Side-chain swaps in a nanobody against MraZ

A glutamate on one of the target's helices sat against an unusually varied piece of the starting nanobody, meeting framework and CDRs at once. The target was the transcriptional regulator MraZ from the Bacteroidota/Chlorobiota group, and the binder was a VHH of 116 residues. All structures and binding outcomes here were computed predictions, not measurements.

Target sequence: MDAKGRVSIPSKFRKYINEAANETFVMTRGIVQCIDLYPLDLWREEVLPRINQLDDFDPEESIFKRLLFEYASEDKLDSQSRLLIPKKLIEFAEIEKDVLILGQNKKIEIWNPAIYEAHKKENTLSFAEIAKQVMSNKKK

Starting nanobody: QLQLVESGGGLVQAGGSMRLSCAASGSVRHYLMGWHRQAPGKQRELVAAIDVDMAAYDDSVKGRFTISRDNTKNTVYLQMNSLKVEDTAVYYCARREGYSSAYSYWGQGTQVTVSS

Backbone model:
Amino acid sequence: MDAKGRVSIPSKFRKYINEAANETFVMTRGIVQCIDLYPLDLWREEVLPRINQLDDFDPEESIFKRLLFEYASEDKLDSQSRLLIPKKLIEFAEIEKDVLILGQNKKIEIWNPAIYEAHKKENTLSFAEIAKQVMSNKKK
Amino acid sequence: QLQLVESGGGLVQAGGSMRLSCAASGSVRHYLMGWHRQAPGKQRELVAAIDVDMAAYDDSVKGRFTISRDNTKNTVYLQMNSLKVEDTAVYYCARREGYSSAYSYWGQGTQVTVSS
Repeated sequence: MDAKGRVSIPSKFRKYINEAANETFVMTRGIVQCIDLYPLDLWREEVLPRINQLDDFDPEESIFKRLLFEYASEDKLDSQSRLLIPKKLIEFAEIEKDVLILGQNKKIEIWNPAIYEAHKKENTLSFAEIAKQVMSNKKK
Repeated sequence: QLQLVESGGGLVQAGGSMRLSCAASGSVRHYLMGWHRQAPGKQRELVAAIDVDMAAYDDSVKGRFTISRDNTKNTVYLQMNSLKVEDTAVYYCARREGYSSAYSYWGQGTQVTVSS
């Protein structure tokens, strides 16, 4: 991240962005300690509908919905393919000079590399353990 | 692997108070942390959740329970006041890792028993 809080988006991620996004991204916090970056068309067509299905009367879903919108910021790539990251997101994700940029399905994630490594160490559940939890919690 | 260890459970008379603690081996800051409970023969249900400065509660515990956290100790608390017999359950701490509750780390639970 540069001194003005800008992050360059690698060309390999930009190749798969639909022209309808018009180089525009929505940034918000992740469920984990990262920044989620969505092309605008993905945000409108897939992300917003899923967020709007969240139950405002469910305590967990209401917190997620409110925080996702509170942290959300829309911006366009500049002429050097950079995005200005809002201070609130820099503070949430603890972004410093070094960043890790990952493609995750259709979204991009921006991480502090040390936080990403700590997250990987914490997140060692096997696929079998995760599947067991999903099945036991399915009806809630 | 992240470990969550609940403590503070036990036997308490109805109308009493109890504080549960959840010690995490990793960060609780900037994660959705929750307390869930499971009564005998019932499904596990959410009690309270906290993320950043926002807390939310199930209607059955609003005004009686308070969720809080200490980020420097990586600990989440559940202060339970005006306890009722129907609050009897095993209480679990969770850190949410995804939009589905299935993507959570869980503790082993602590028993809370409220006697009349």

Numbering runs sequentially along each chain, without an antibody scheme. That glutamate, target E60, formed a salt bridge with binder R96 and lay against binder L32, L46 and A49. The same helix presented I63, F64, L67 and L68 to the CDRs, while target E122 and N123 met the binder's N-terminal residues or CDR3. Each step was made on the best design so far, called the reference, and compared with it.

When Y105->I was introduced in CDR3, the prediction was tighter binding. The tyrosine had hydrogen-bonded to the backbone of target E122, N123 and T124, whereas isoleucine only grazed E122 and N123. Elsewhere, binder Y31 picked up target Q33. The contacts did not readily explain why giving up those hydrogen bonds helped. I105 was carried forward in the new reference.

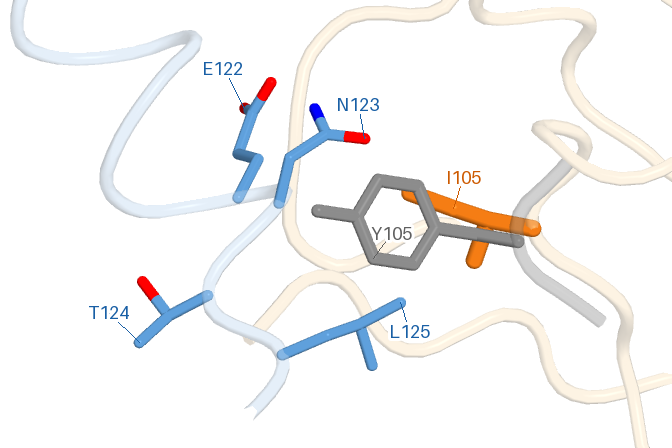
Y105->I beside target E122, N123 and T124, with the old side chain gray, the new one orange and target residues blue. These views use one predicted model apiece and draw its polar contacts as dashes; the text goes by what most predictions agree on, which may be fewer bonds.

With E97->L in CDR3, predicted binding weakened. The glutamate had rested against target N123 and hydrogen-bonded to it, and the variant could not be placed reliably. A leucine side chain cannot make that bond, so the loss of a polar partner was a likely cause. E97 stayed.

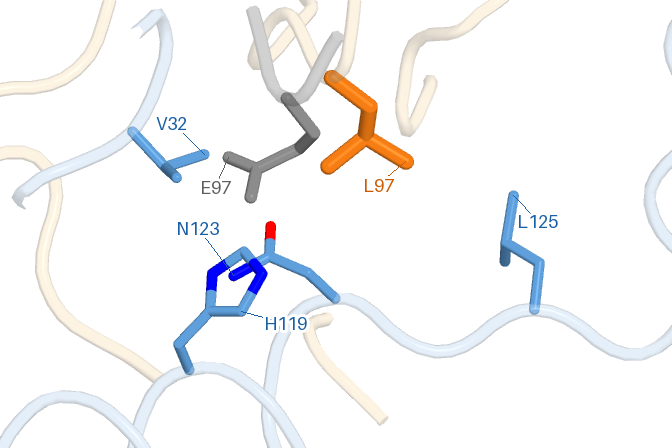
E97->L with target V32, H119, N123 and L125.

Under the Y31->K variant, the modelled interaction was disfavoured. This CDR1 tyrosine had lain against target loop residues V32 and Q33, and the lysine version gave no trustworthy arrangement. A flexible, charged chain probably covered that loop less well than a flat ring. The reference was unchanged.

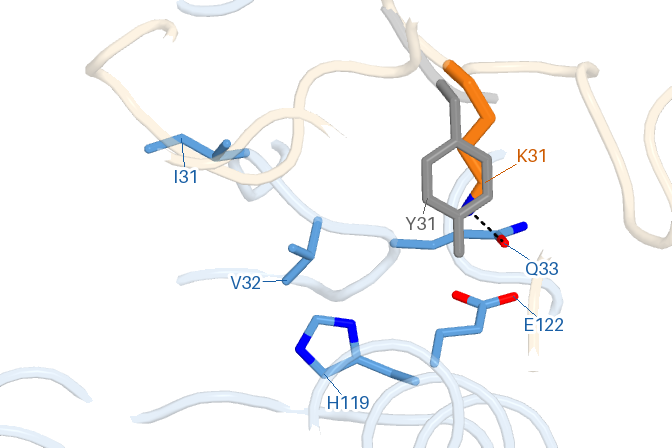
Y31->K near target I31, V32 and Q33.

D51->N in CDR2 together with I105->Y in CDR3 greatly weakened predicted binding, leaving the binding geometry uncertain. Binder D51 had formed a salt bridge with R29, on a target strand, and touched target L67. Asparagine kept the shape but removed the charge, while the other swap undid the earlier gain. Both may have contributed, and neither was kept.

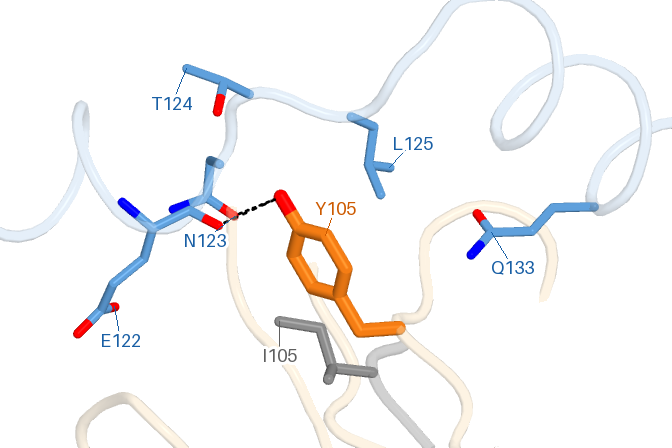
I105->Y, one swap of the pair, with target E122, N123 and T124.

The combined G26->Y and S100->T change seemed to hurt badly in the prediction. G26 in CDR1 had only brushed target E122, and S100 in CDR3 had no consistent partner, so the contacts explained little, and the variant had no dependable structure to inspect. Replacing glycine or adding a branched side chain might have disturbed either loop. Both swaps were dropped.

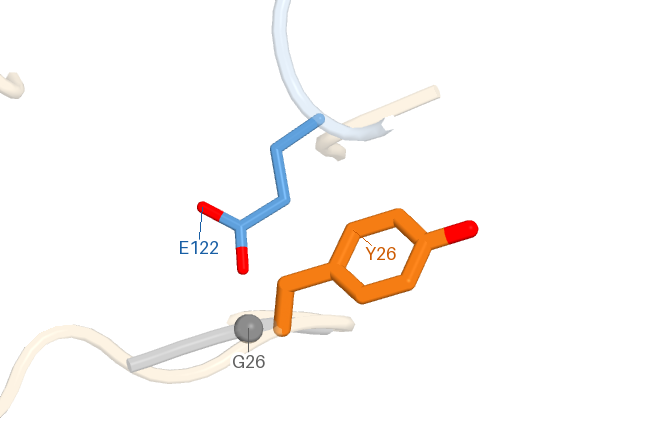
G26->Y, one swap of the pair, beside target E122.

When E97->K was introduced, the computed result was much looser binding, with no clear placement on the target. The swap reversed the charge of the CDR3 side chain that had hydrogen-bonded to target N123. Since leucine had also fared worse, the position appeared to prefer an acceptor or an acid, and being polar was not enough. The reference kept its glutamate.

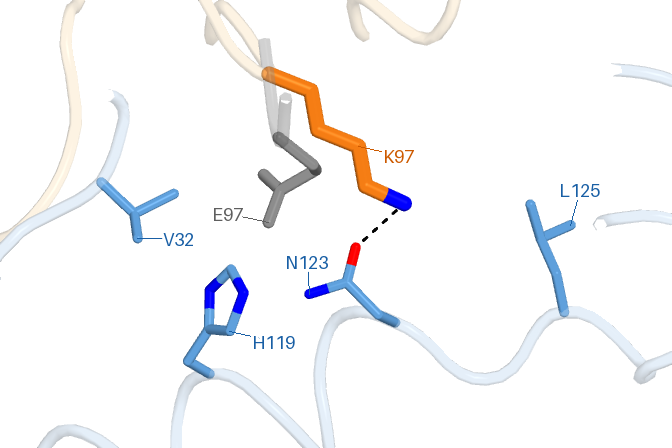
E97->K with target V32, H119, N123 and L125.

With A49->P in CDR2, predicted binding fell sharply. The small alanine had fitted against target E60, and where the proline would sit was unresolved. Proline removes a backbone NH and restricts the chain, which could have distorted the surface that received the glutamate. The swap was discarded.

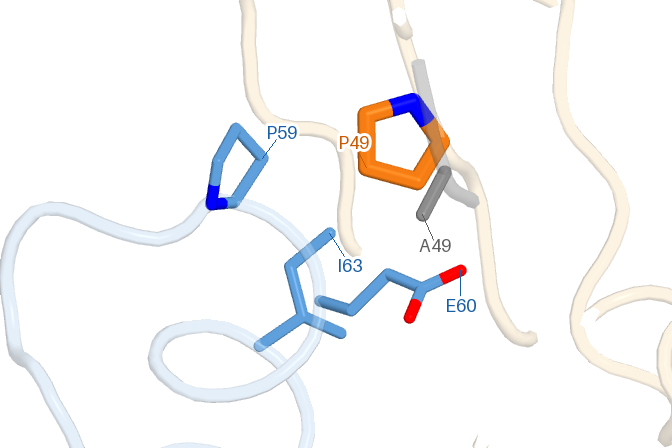
A49->P facing target P59, E60 and I63.

Under the L32->I variant, interaction with the target was predicted to be strongly disfavoured. This CDR1 leucine had also leaned on target E60. Isoleucine has the same size and similar hydrophobicity but branches closer to the backbone, so exact shape probably mattered, although no convincing complex emerged to show how. L32 remained.

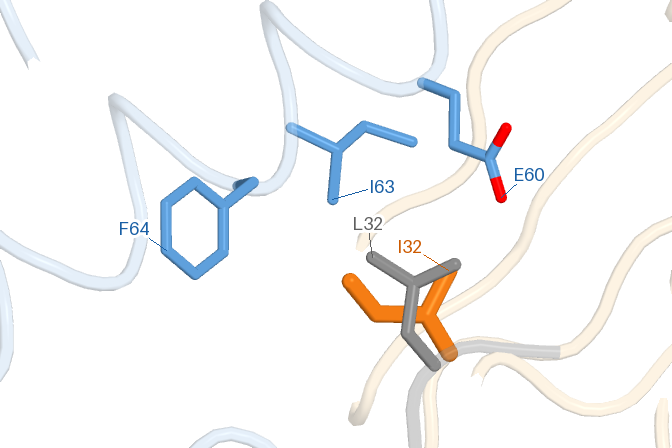
L32->I next to target E60, I63 and F64.

R96->H in CDR3 markedly weakened modelled binding. The arginine had supplied the salt bridge to target E60, and the variant could not be positioned with any certainty. Histidine is shorter and mostly neutral at physiological pH, so it presumably offered neither the reach nor the charge. The reference stood.

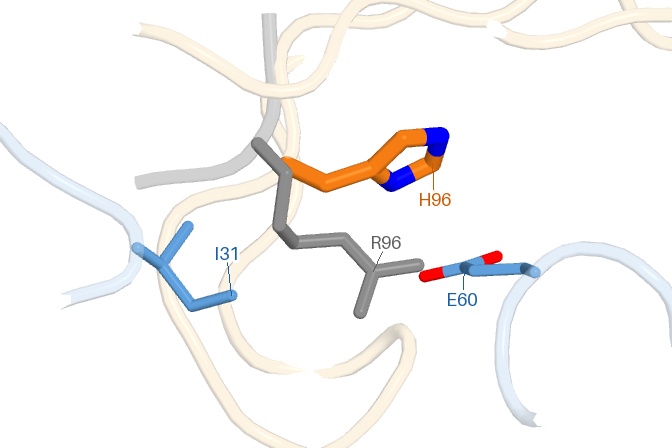
R96->H with target I31 and E60.

The R96->V change also seemed to hurt greatly, as computed, and again left the complex poorly defined. Valine is short and nonpolar, with nothing to offer the carboxylate of target E60. That such different replacements both failed suggested a need for a long, positively charged side chain here. R96 was retained.

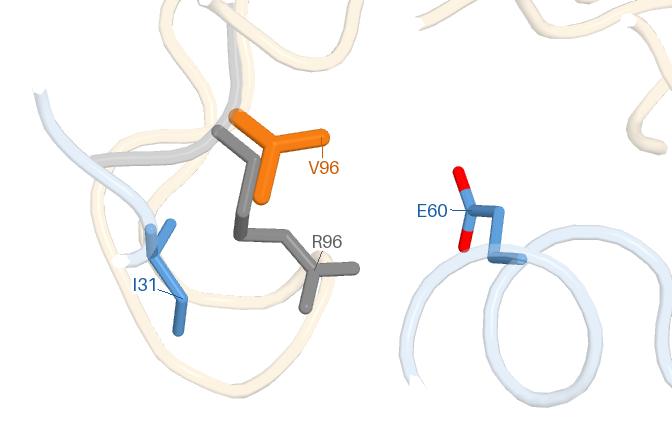
R96->V with target I31 and E60.

When I50->P was introduced in CDR2, far looser binding was predicted. The isoleucine had made only glancing contact with target I63, too little to account for the result, and the variant's own contacts could not be trusted. As at neighbouring position 49, I suspected that proline had upset the binder's backbone. It was not adopted.

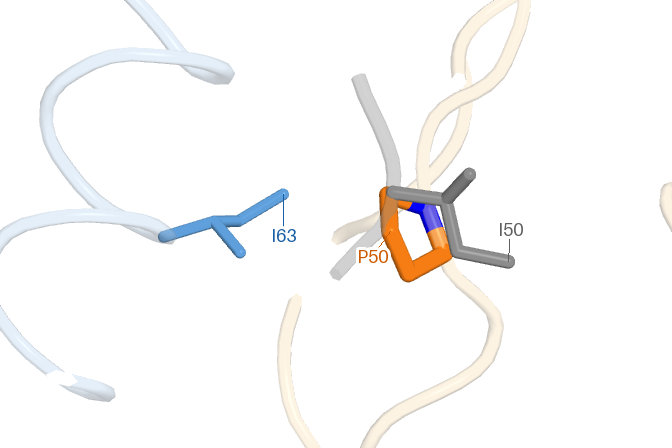
I50->P near target I63.

With M54->G in CDR2, expected binding weakened severely, and no well-defined fit was found. The methionine had stretched across I63, R66 and L67 on the target helix. Glycine removed that whole side chain and allowed the loop more freedom, and either effect could have been costly. M54 stayed in the reference.

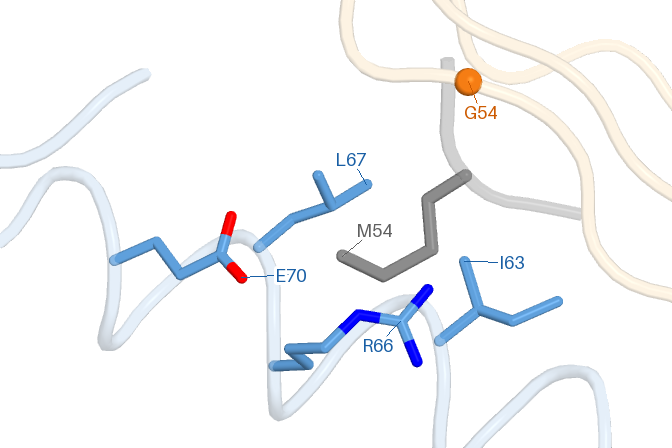
M54->G opposite target I63, R66, L67 and E70.

Under the variant combining D51->F and E97->V, the modelled interaction was heavily disfavoured. The binder's acidic partners for target R29 and N123 both became hydrophobic, unable to form the former salt bridge and hydrogen bond. With no reliable geometry and both swaps made together, the blame could not be divided. Neither went forward.

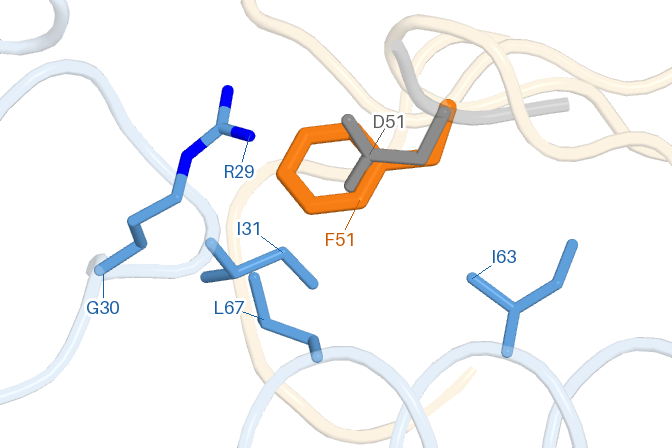
D51->F, one swap of the pair, with target R29, I31, I63 and L67.

Y99->W in CDR3 strengthened predicted binding to the target. Tyrosine had touched target I31 and F64. Tryptophan kept F64, gave up I31 and reached R50, I51 and L68 on the target's helices. The larger indole probably filled this mostly hydrophobic patch better, and an arginine such as R50 can lie comfortably against an aromatic face. W99 joined I105 in the reference.

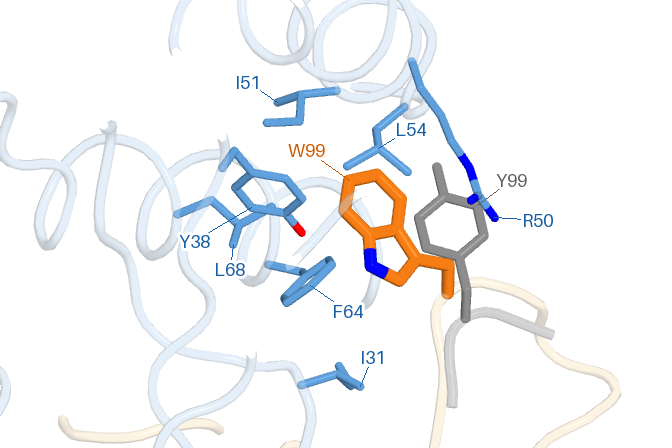
Y99->W among target I31, R50, I51, F64 and L68.

The paired A102->D and S104->H change in CDR3 seemed to help predicted binding. Alanine had only skimmed target Q133 and N137, whereas aspartate settled against N137. Serine had lacked a regular partner, but histidine lay against target E60, hydrogen-bonded to it and made a backbone hydrogen bond with target Q133. Binder framework H36 also gained a hydrogen bond to E60, and binder R96 added a salt bridge to target E61. The richer polar network plausibly explained the gain, though neither swap was tested alone. Both were carried forward.

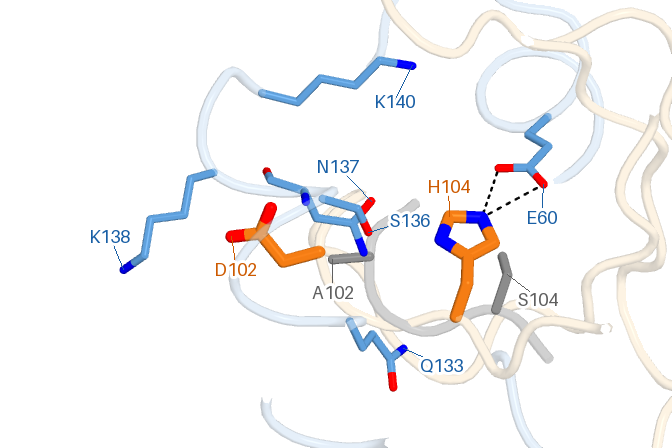
A102->D and S104->H with target E60, Q133 and N137.

When D51->F was introduced by itself, the prediction was much looser binding, without a credible bound arrangement. This swap was therefore damaging even with binder E97 intact. Phenylalanine might have suited the nearby target L67, but it could not pair with target R29 and needed much more room. The earlier asparagine variant was consistent with a need for the charge, though it had carried another swap. D51 was kept.

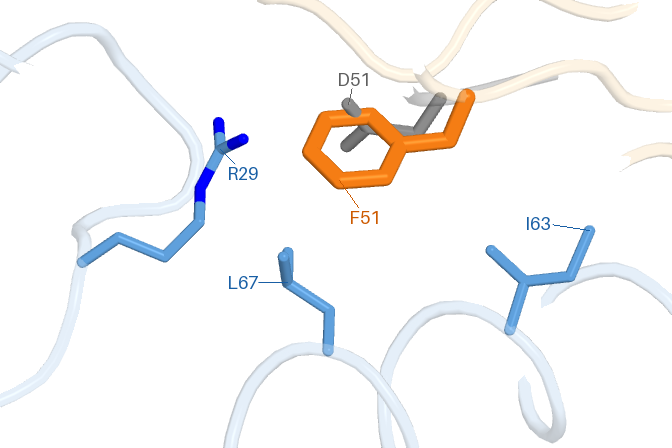
D51->F with target R29, I63 and L67.

With M54->L and A56->R in CDR2, computed binding weakened greatly. Leucine still met target I63 and R66, as methionine had in the reference, and arginine still met target P59 and I63, as alanine had. The visible loss lay elsewhere, in the salt bridge from binder R96 to target E61. A bulkier residue at 56 or a branched one at 54 may have shifted the binder on the helix, but the local contacts did not explain so large a drop. The pair was rejected.

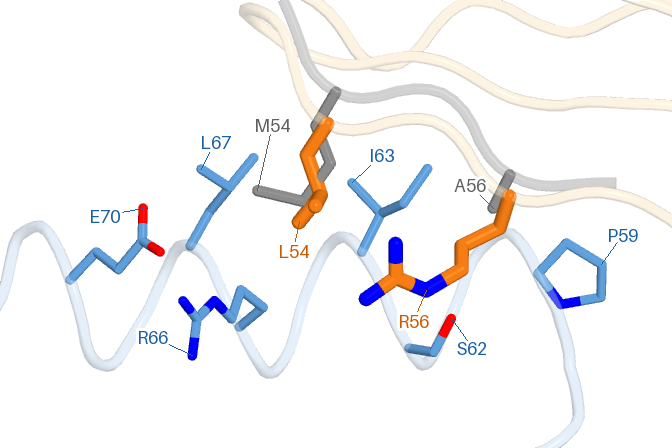
M54->L and A56->R along target P59, I63, R66 and L67.

The best design overall carried Y105->I, Y99->W, A102->D and S104->H, all in CDR3. It was predicted to bind far better than the starting nanobody, although its modelled interface was only moderately certain.

Final nanobody: QLQLVESGGGLVQAGGSMRLSCAASGSVRHYLMGWHRQAPGKQRELVAAIDVDMAAYDDSVKGRFTISRDNTKNTVYLQMNSLKVEDTAVYYCARREGWSSDYHIWGQGTQVTVSS

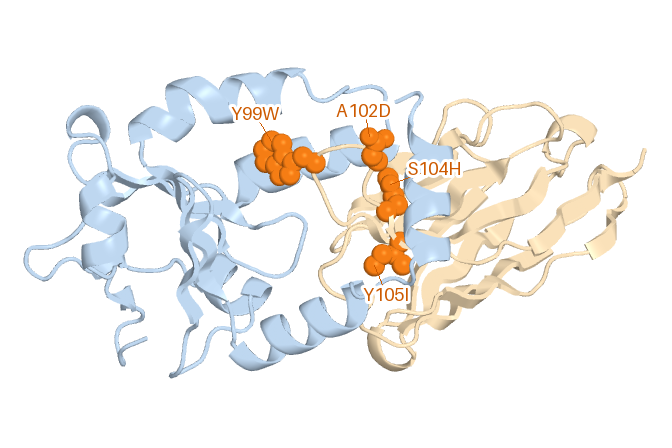
The whole final complex, with the target pale blue, the binder pale orange and side chains that differ from the start as orange spheres.

The predictions favoured a binder that surrounded target E60 with complementary chemistry: a long cation at binder 96, hydrogen-bonding histidines at 36 and 104, and a close fit from leucine at 32 and alanine at 49. Along the hydrophobic face of that helix they favoured methionine at binder 54 with a small residue at 56, and a large aromatic at 99 to span target I51, F64 and L68. Around this core they preferred acids at binder 51 and 97, facing target R29 and N123, and tyrosine at 31 against target V32 and Q33. Isoleucine was preferred to tyrosine at binder 105, while D102 and H104 were supported only as a pair. The swaps to avoid were those that removed the charged partners, put proline at 49 or 50, stripped the side chain from 54, or changed the branching at 32.